# Fitting a nanobody to the sheet face of a Burkholderiaceae isochorismatase

How do you get a few nanobody loops to grip a surface made mostly of β-strands, where greasy and aromatic side chains lie close to charged and polar ones? A binder has to cover nonpolar surface without leaving polar groups cut off from both water and a partner. That is the problem at this site on an isochorismatase from Burkholderiaceae.

Target sequence: MNRVTPIQHSPYTVSVYPIEQEPGLWFATYMIAEYRNGAERIVANVAMRHDTHRSEARARQAARRAGEHAAARLRQQ

Starting nanobody (VHH): QLQLVESGGGLVQAGGSMRLSCAASRNIVLFVMGWHRQAPGKQRELVAKIVAEFTKYADSVKGRFTISRDNTKNTVYLQMNSLKVEDTAVYYCAARGLFSGRDYWGQGTQVTVSS

Folding the sequences together gives this model.
């Protein structure tokens, strides 16, 4: 199990929000904001429509993992 | 920080339509935007919310109410059709920062549906 250590100073942050497509069927969207020069802008907004789960919590977790992975790739550019 | 000002409320006959507007003082792209309402003697309840292209509605208003937003005007709308007396309430615009998690509320606008 990999520990996640927050980057002390990072211009990219991840937000996730769950969507209940129908009762008991969830997916989530992740968004990545870039904070630069005192401003923020959305640089990714990905709806994970095909990664569905039976709970809000599982959908959030999946989107968090995907979003943090994507943010890590942006930091390496 | 974020100021929200509702408008468009008033008196309408049952079966009628009304559109509420919520003007925001800043760009709303980074927020979950929503409408809540509070009838006399009741707790405030979610009516509708919008984040990106996704909307969610209270069961009591599905098929009758539509939330939308115009990011270029920093404005959120609530189109209310087939109004019922039980829709009578003060309607509040609300925002929650997607990244900050902070909540912001407008002052509310009264909607009164007469039979």
């Amino acid at each position: 199990m990999n520990r996640v250590t927050p980057i002390q100073h990072s211009p990219y942050t991840v937000s996730v929000y769950p969507i209940e497509q129908e009762p008991g069927l969830w997916f989530a969207t992740y968004m990545i904001a870039e904070y630069r020069n005192g401003a923020e802008r959305i640089v990714a907004n990905v709806a994970m429509r095909h990664d569905t789960h039976r709970s809000e919590a599982r959908a959030r977790q999946a989107a968090r993992r995907a979003g943090e992975h994507a943010a890590a790739r942006l930091r390496q550019q | 920080q974020l100021q929200l000002v509702e408008s468009g409320g008033g008196l309408v006959q049952a079966g009628g339509s009304m559109r509420l507007s919520c003007a925001a003082s800043r760009n709303i792209v980074l927020f979950v935007m929503g409408w809540h309402r509070q009838a006399p003697g009741k707790q405030r309840e979610l009516v509708a919310k919008i984040v990106a292209e996704f909307t969610k509605y209270a069961d009591s208003v599905k098929g009758r109410f539509t939330i939308s937003r115009d990011n270029t005007k920093n404005t959120v709308y609530l189109q209310m059709n087939s109004l019922k007396v039980e829709d009578t309430a003060v309607y509040y615009c609300a925002a929650r920062g997607l990244f900050s998690g902070r909540d912001y509320w407008g002052q509310g606008t009264q909607v009164t549906v007469s039979s």

All the interfaces here are computer models, and the effects on binding are predicted from those models rather than measured. Numbering runs sequentially along each chain, not by an antibody scheme. Each candidate makes one substitution in the incumbent, the best design so far, and is compared with it.

## 1. F54A

Binder Phe54, in CDR2, lies against target Ile19, Phe27, Ala47 and Arg49. Cutting it back to alanine ranks worse, so the starting design stays. The candidate has no reliably modelled binding position, probably because a methyl group cannot cover the patch that the ring spans.

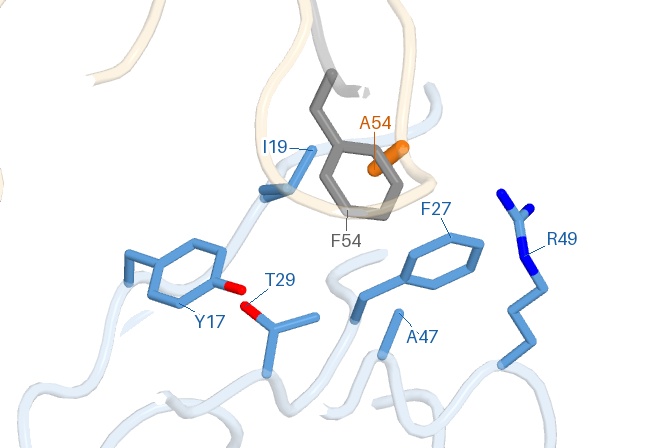
F54A, with the old side chain in gray, the new one in orange, and target residues including Ile19, Phe27, Ala47 and Arg49 in blue. Dashes in these pictures mark polar contacts in a single prediction; some don't hold up in repeat predictions, and the text doesn't count them.

## 2. K56Y

Tyrosine replaces CDR2's Lys56, which only grazes target Glu20. The substitution is predicted to be damaging and is dropped. No convincing docked arrangement emerges, so any explanation is tentative, but lysine may offer a loose attraction to the glutamate that a neutral ring cannot.

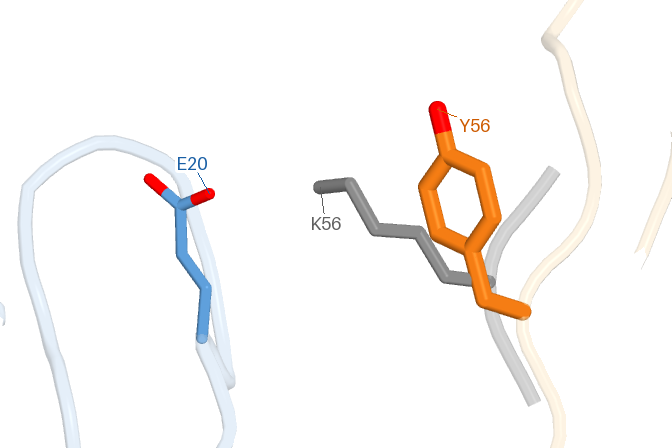
K56Y beside target Glu20.

## 3. V29N

In CDR1, Val29 makes only glancing contact with target Ile42. With asparagine here the candidate ranks far better and becomes the incumbent.

Asn29 is just as marginal a neighbour of Ile42, so the contacts do not explain the gain. One possibility is that a hydrophobic, β-branched valine suits this part of the loop poorly.

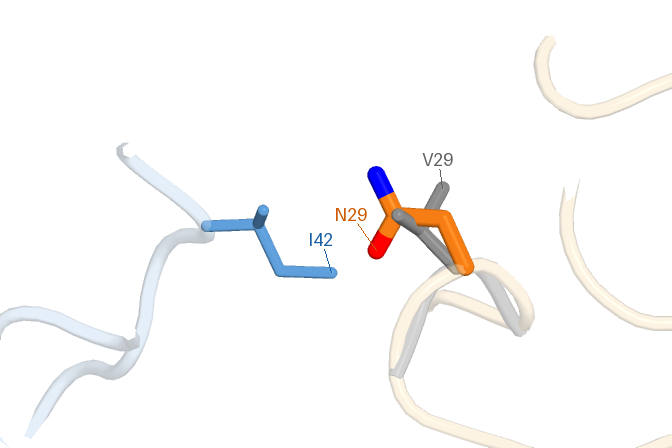
V29N near target Ile42.

## 4. K56G

This candidate removes the side chain of binder Lys56, at the fringe of target Glu20. It ranks worse, and lysine stays. Gly56 makes no consistent contact with the target. Since both a large and a tiny neutral replacement lose ground, the missing positive charge is a plausible common cause.

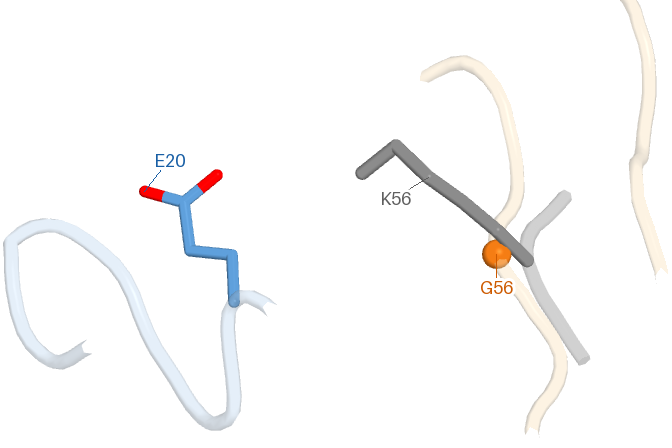
K56G and target Glu20.

## 5. K49L

The binder's Lys49, in CDR2, hydrogen-bonds to target Tyr17. Leucine in its place is predicted to be damaging and is not kept.

Leu49 has no lasting target contact, and binder Val32 also loses its packing against Tyr17. New contacts appear elsewhere: binder Asn29 and Phe54 meet target Ile42 and Thr29, respectively, and binder Lys56 forms a salt bridge with target Glu20. Apparently these do not make up for the poorer fit around the tyrosine.

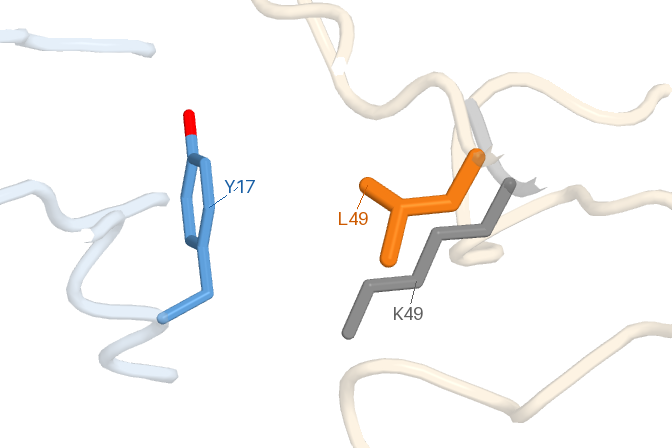
K49L next to target Tyr17.

## 6. L30K

Leu30 of CDR1 rests against target Glu40 and Ile42. Exchanging it for lysine ranks worse, leaving the incumbent in place.

Lys30 keeps both contacts and adds a salt bridge to Glu40, while binder Leu98 and Phe99 pick up target Tyr17 and Ile42, respectively. However, binder Val32 and Lys49 both lose hold of Tyr17. The long side chain may shift the binder at a cost that the new charge pair cannot repay.

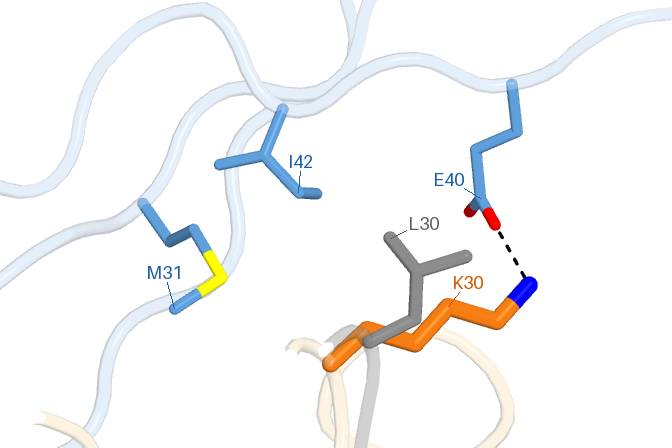
L30K with target Met31, Glu40 and Ile42.

## 7. V51L

Leucine adds one carbon to CDR2's Val51, which sits against target Tyr17. The candidate ranks far worse and is discarded. Leu51 still meets Tyr17 and also reaches target Met31, so lost contacts are not the explanation. Perhaps the space already fits valine closely, and a longer, differently branched side chain crowds it.

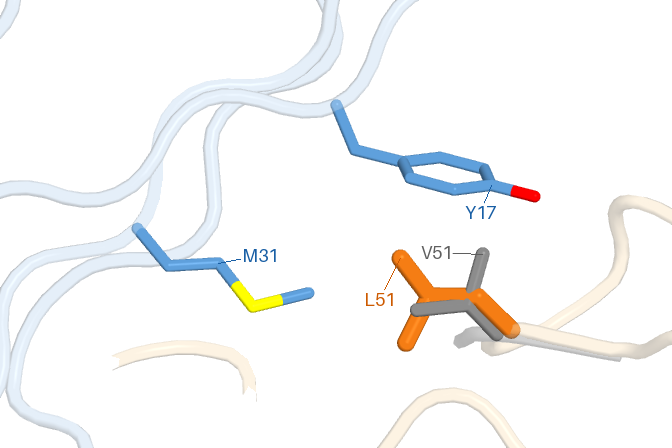
V51L alongside target Tyr17 and Met31.

## 8. A52S

Binder Ala52, in CDR2, just brushes target Asn45. Serine here is predicted to be advantageous and joins V29N in the incumbent. Its hydroxyl hydrogen-bonds to Asn45, which likely helps by giving the target's amide a partner with very little added bulk.

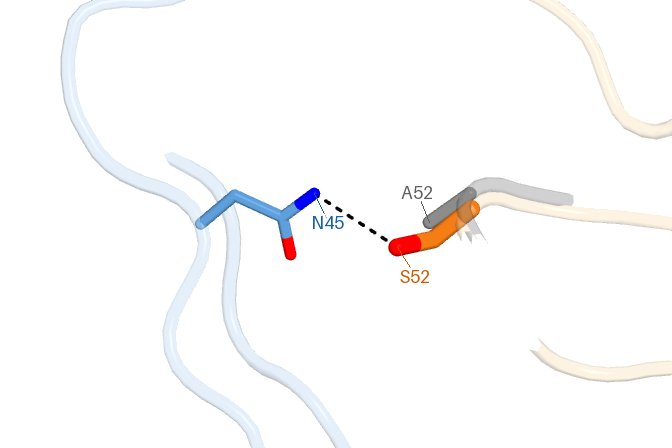
A52S beside target Asn45.

## 9. L30S

Serine now replaces binder Leu30, the CDR1 residue lying on target Glu40 and Ile42. This ranks better, and the substitution is carried forward.

Ser30 hydrogen-bonds to Glu40 and stays against Ile42, while binder Leu98 gains contact with target Tyr17. Unlike lysine, serine engages the glutamate without costing the existing contacts to Tyr17, which may be why the two polar replacements fare differently.

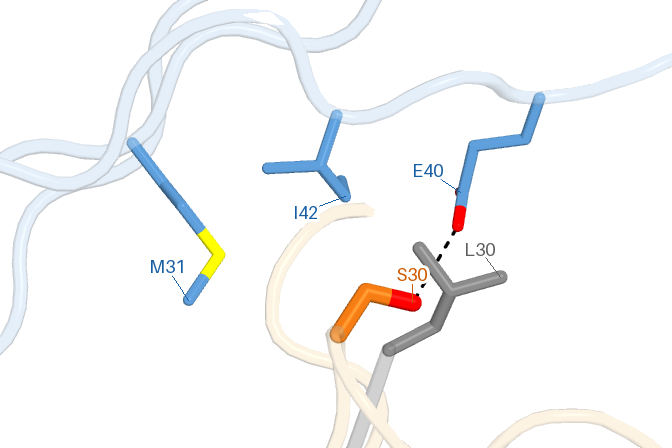
L30S with target Met31, Glu40 and Ile42.

## 10. F99L

Phe99 in CDR3 spreads across target Thr13, Val14, Ser15, Met31, Ile32, Ala33 and Ile42. Changing it to leucine is predicted to be severely damaging, so the ring stays. The binder can no longer be placed on the target with confidence. Leucine is hydrophobic too, but it presumably lacks the broad, flat face needed to span these strands.

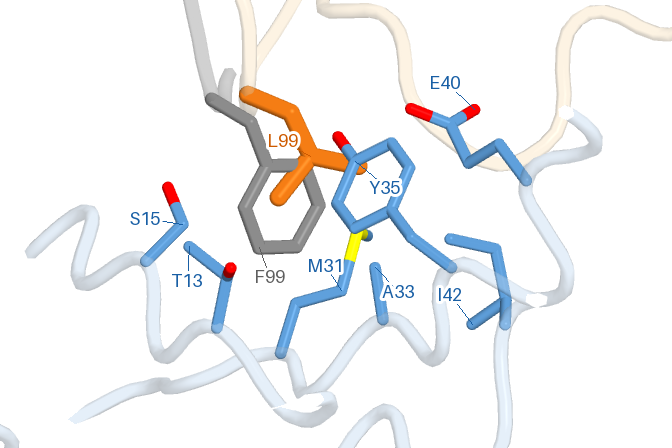
F99L among target residues including Thr13, Ser15, Met31, Ala33 and Ile42.

## 11. N29D

In the incumbent, binder Asn29 lightly touches target Met31. Aspartate, similar in shape but negatively charged, is predicted to be tolerated without improving matters, and asparagine remains. Asp29 only skims target Met31 and Ile42, suggesting that the charge can stay in solvent.

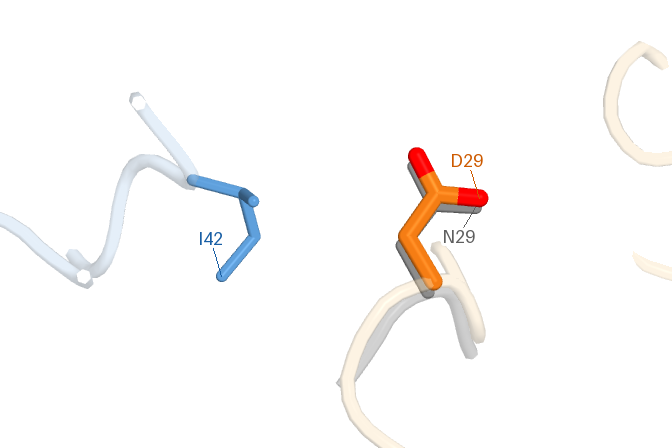
N29D near target Ile42.

## 12. R26N

Arg26 of CDR1 forms a salt bridge with target Glu40. The asparagine candidate ranks about level with the incumbent and does not displace it. Asn26 has no persistent target contact, so the bridge seems to contribute little, as is common for charge pairs exposed to water.

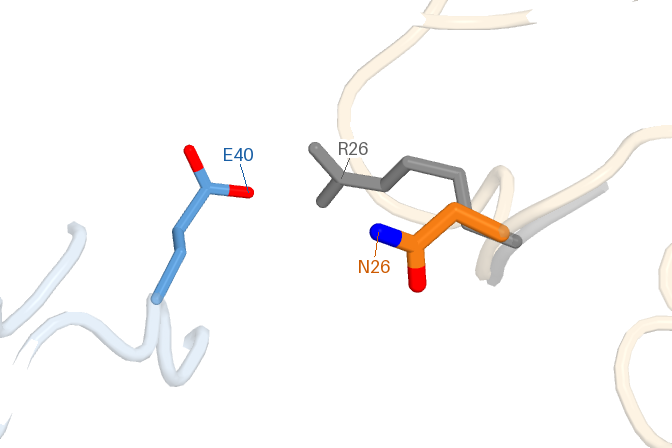
R26N and target Glu40.

## 13. F54N

Asparagine replaces binder Phe54, whose ring now covers target Ile19, Phe27, Thr29, Ala47 and Arg49. The result ranks far worse, and phenylalanine is retained.

Asn54 touches Ile19 and hydrogen-bonds to the target's Arg49 but gives up the rest of the patch. Together with the alanine result, this suggests that the position needs broad nonpolar coverage, which a hydrogen bond does not replace.

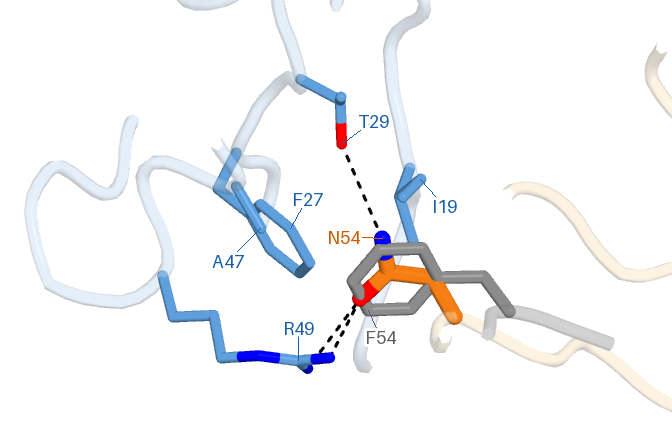
F54N with target Ile19, Phe27, Thr29, Ala47 and Arg49.

## 14. N29G

Glycine strips the side chain from binder Asn29, a marginal neighbour of target Met31. The ranking is essentially unchanged, and the incumbent stands. Gly29 still grazes Met31, which implies that the earlier gain at this position does not depend on asparagine's amide.

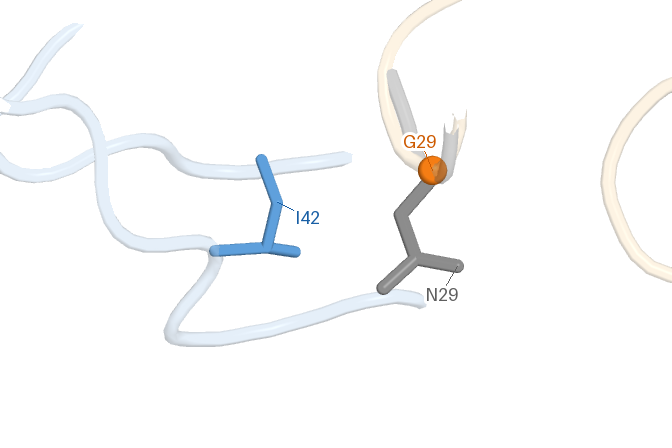
N29G near target Ile42.

## 15. N29S

Binder Asn29, with its faint contact to target Met31, becomes serine. This is predicted to be tolerated, with no gain, and is not adopted.

Ser29 makes the same faint contact, and the salt bridge from binder Arg26 to target Glu40 disappears at no evident cost. With asparagine, aspartate, glycine and serine all ranking alike, the benefit of V29N most likely comes from removing valine.

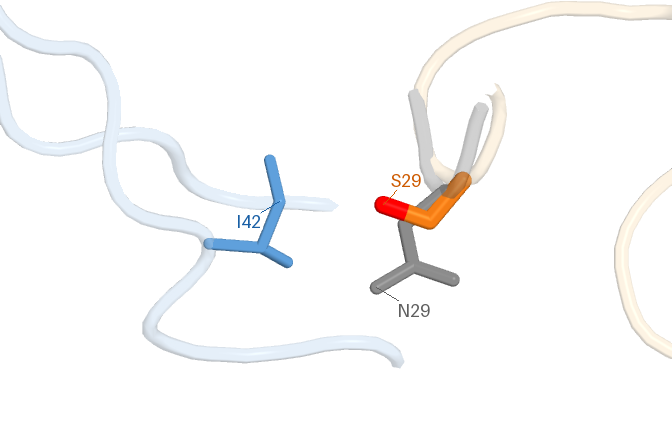
N29S beside target Ile42.

## 16. R26H

Histidine takes the place of binder Arg26, the salt-bridge partner of target Glu40. The candidate ranks neither clearly better nor worse, so arginine stays. His26 does not hold any target residue steadily, further evidence that this charge pair is dispensable.

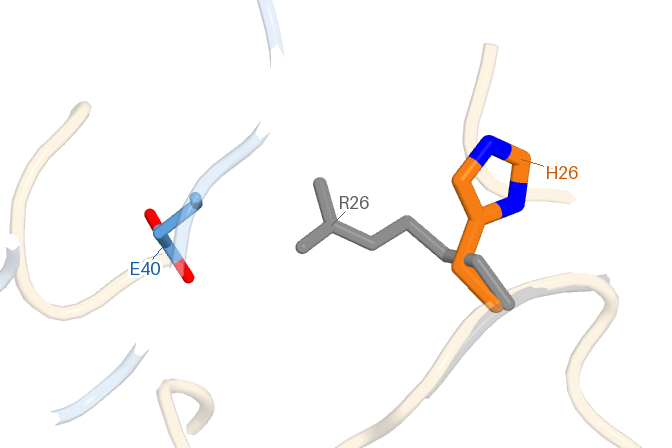
R26H with target Glu40.

## 17. L98P

Leu98 in CDR3 lies against target Tyr17 and Met31, and its backbone hydrogen-bonds to target Ser15. Proline here is predicted to be highly damaging and is rejected.

The modelled complex is too uncertain to read contacts from. Proline has no backbone NH and restricts the chain's shape, so it could disrupt the bond to Ser15 or misplace neighbouring binder Phe99, besides sacrificing leucine's packing.

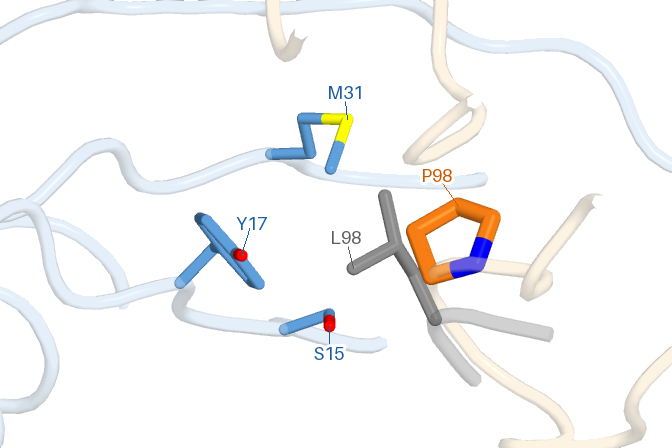
L98P alongside target Ser15, Tyr17 and Met31.

## The resulting design

The overall best is candidate 9, which carries V29N, L30S and A52S. It ranks far better than the starting nanobody, and its interface is confidently predicted.

Final sequence: QLQLVESGGGLVQAGGSMRLSCAASRNINSFVMGWHRQAPGKQRELVAKIVSEFTKYADSVKGRFTISRDNTKNTVYLQMNSLKVEDTAVYYCAARGLFSGRDYWGQGTQVTVSS

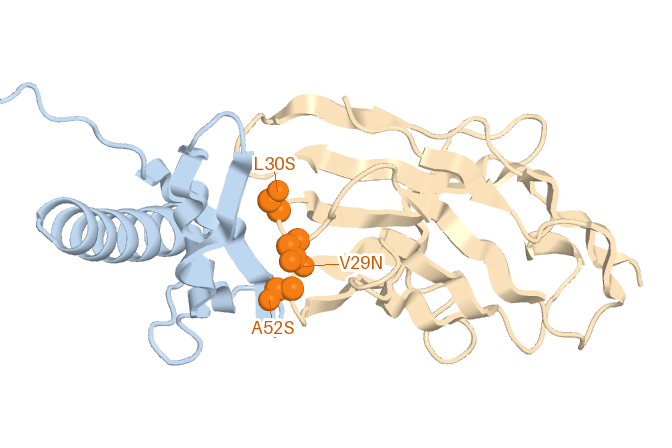
The whole final complex, with the target in pale blue, the binder in pale orange, and side chains that differ from the start as orange spheres.

## What this target wants from a binder

The predictions favor two aromatic anchors: binder Phe54 on the patch around target Ile19 and Phe27, and binder Phe99 across the strands bearing target Ser15 and Met31. Binder Leu98 adds packing and a backbone hydrogen bond. Around target Tyr17, they favor a compact Val51 and a hydrogen-bonding Lys49 on the binder, with its Val32 contact intact. Lysine is also preferred at binder position 56, despite its slight contact.

Small polar side chains do well beside the target's polar groups, with binder Ser30 meeting target Glu40 and binder Ser52 meeting target Asn45. Binder position 29 accepts asparagine, aspartate, glycine or serine in preference to valine, and position 26 can do without its salt bridge.

On these predictions, avoid shrinking either aromatic anchor, lengthening Val51 to leucine, or putting proline at binder position 98. Be wary, too, of a new salt bridge that comes at the expense of the contacts around target Tyr17.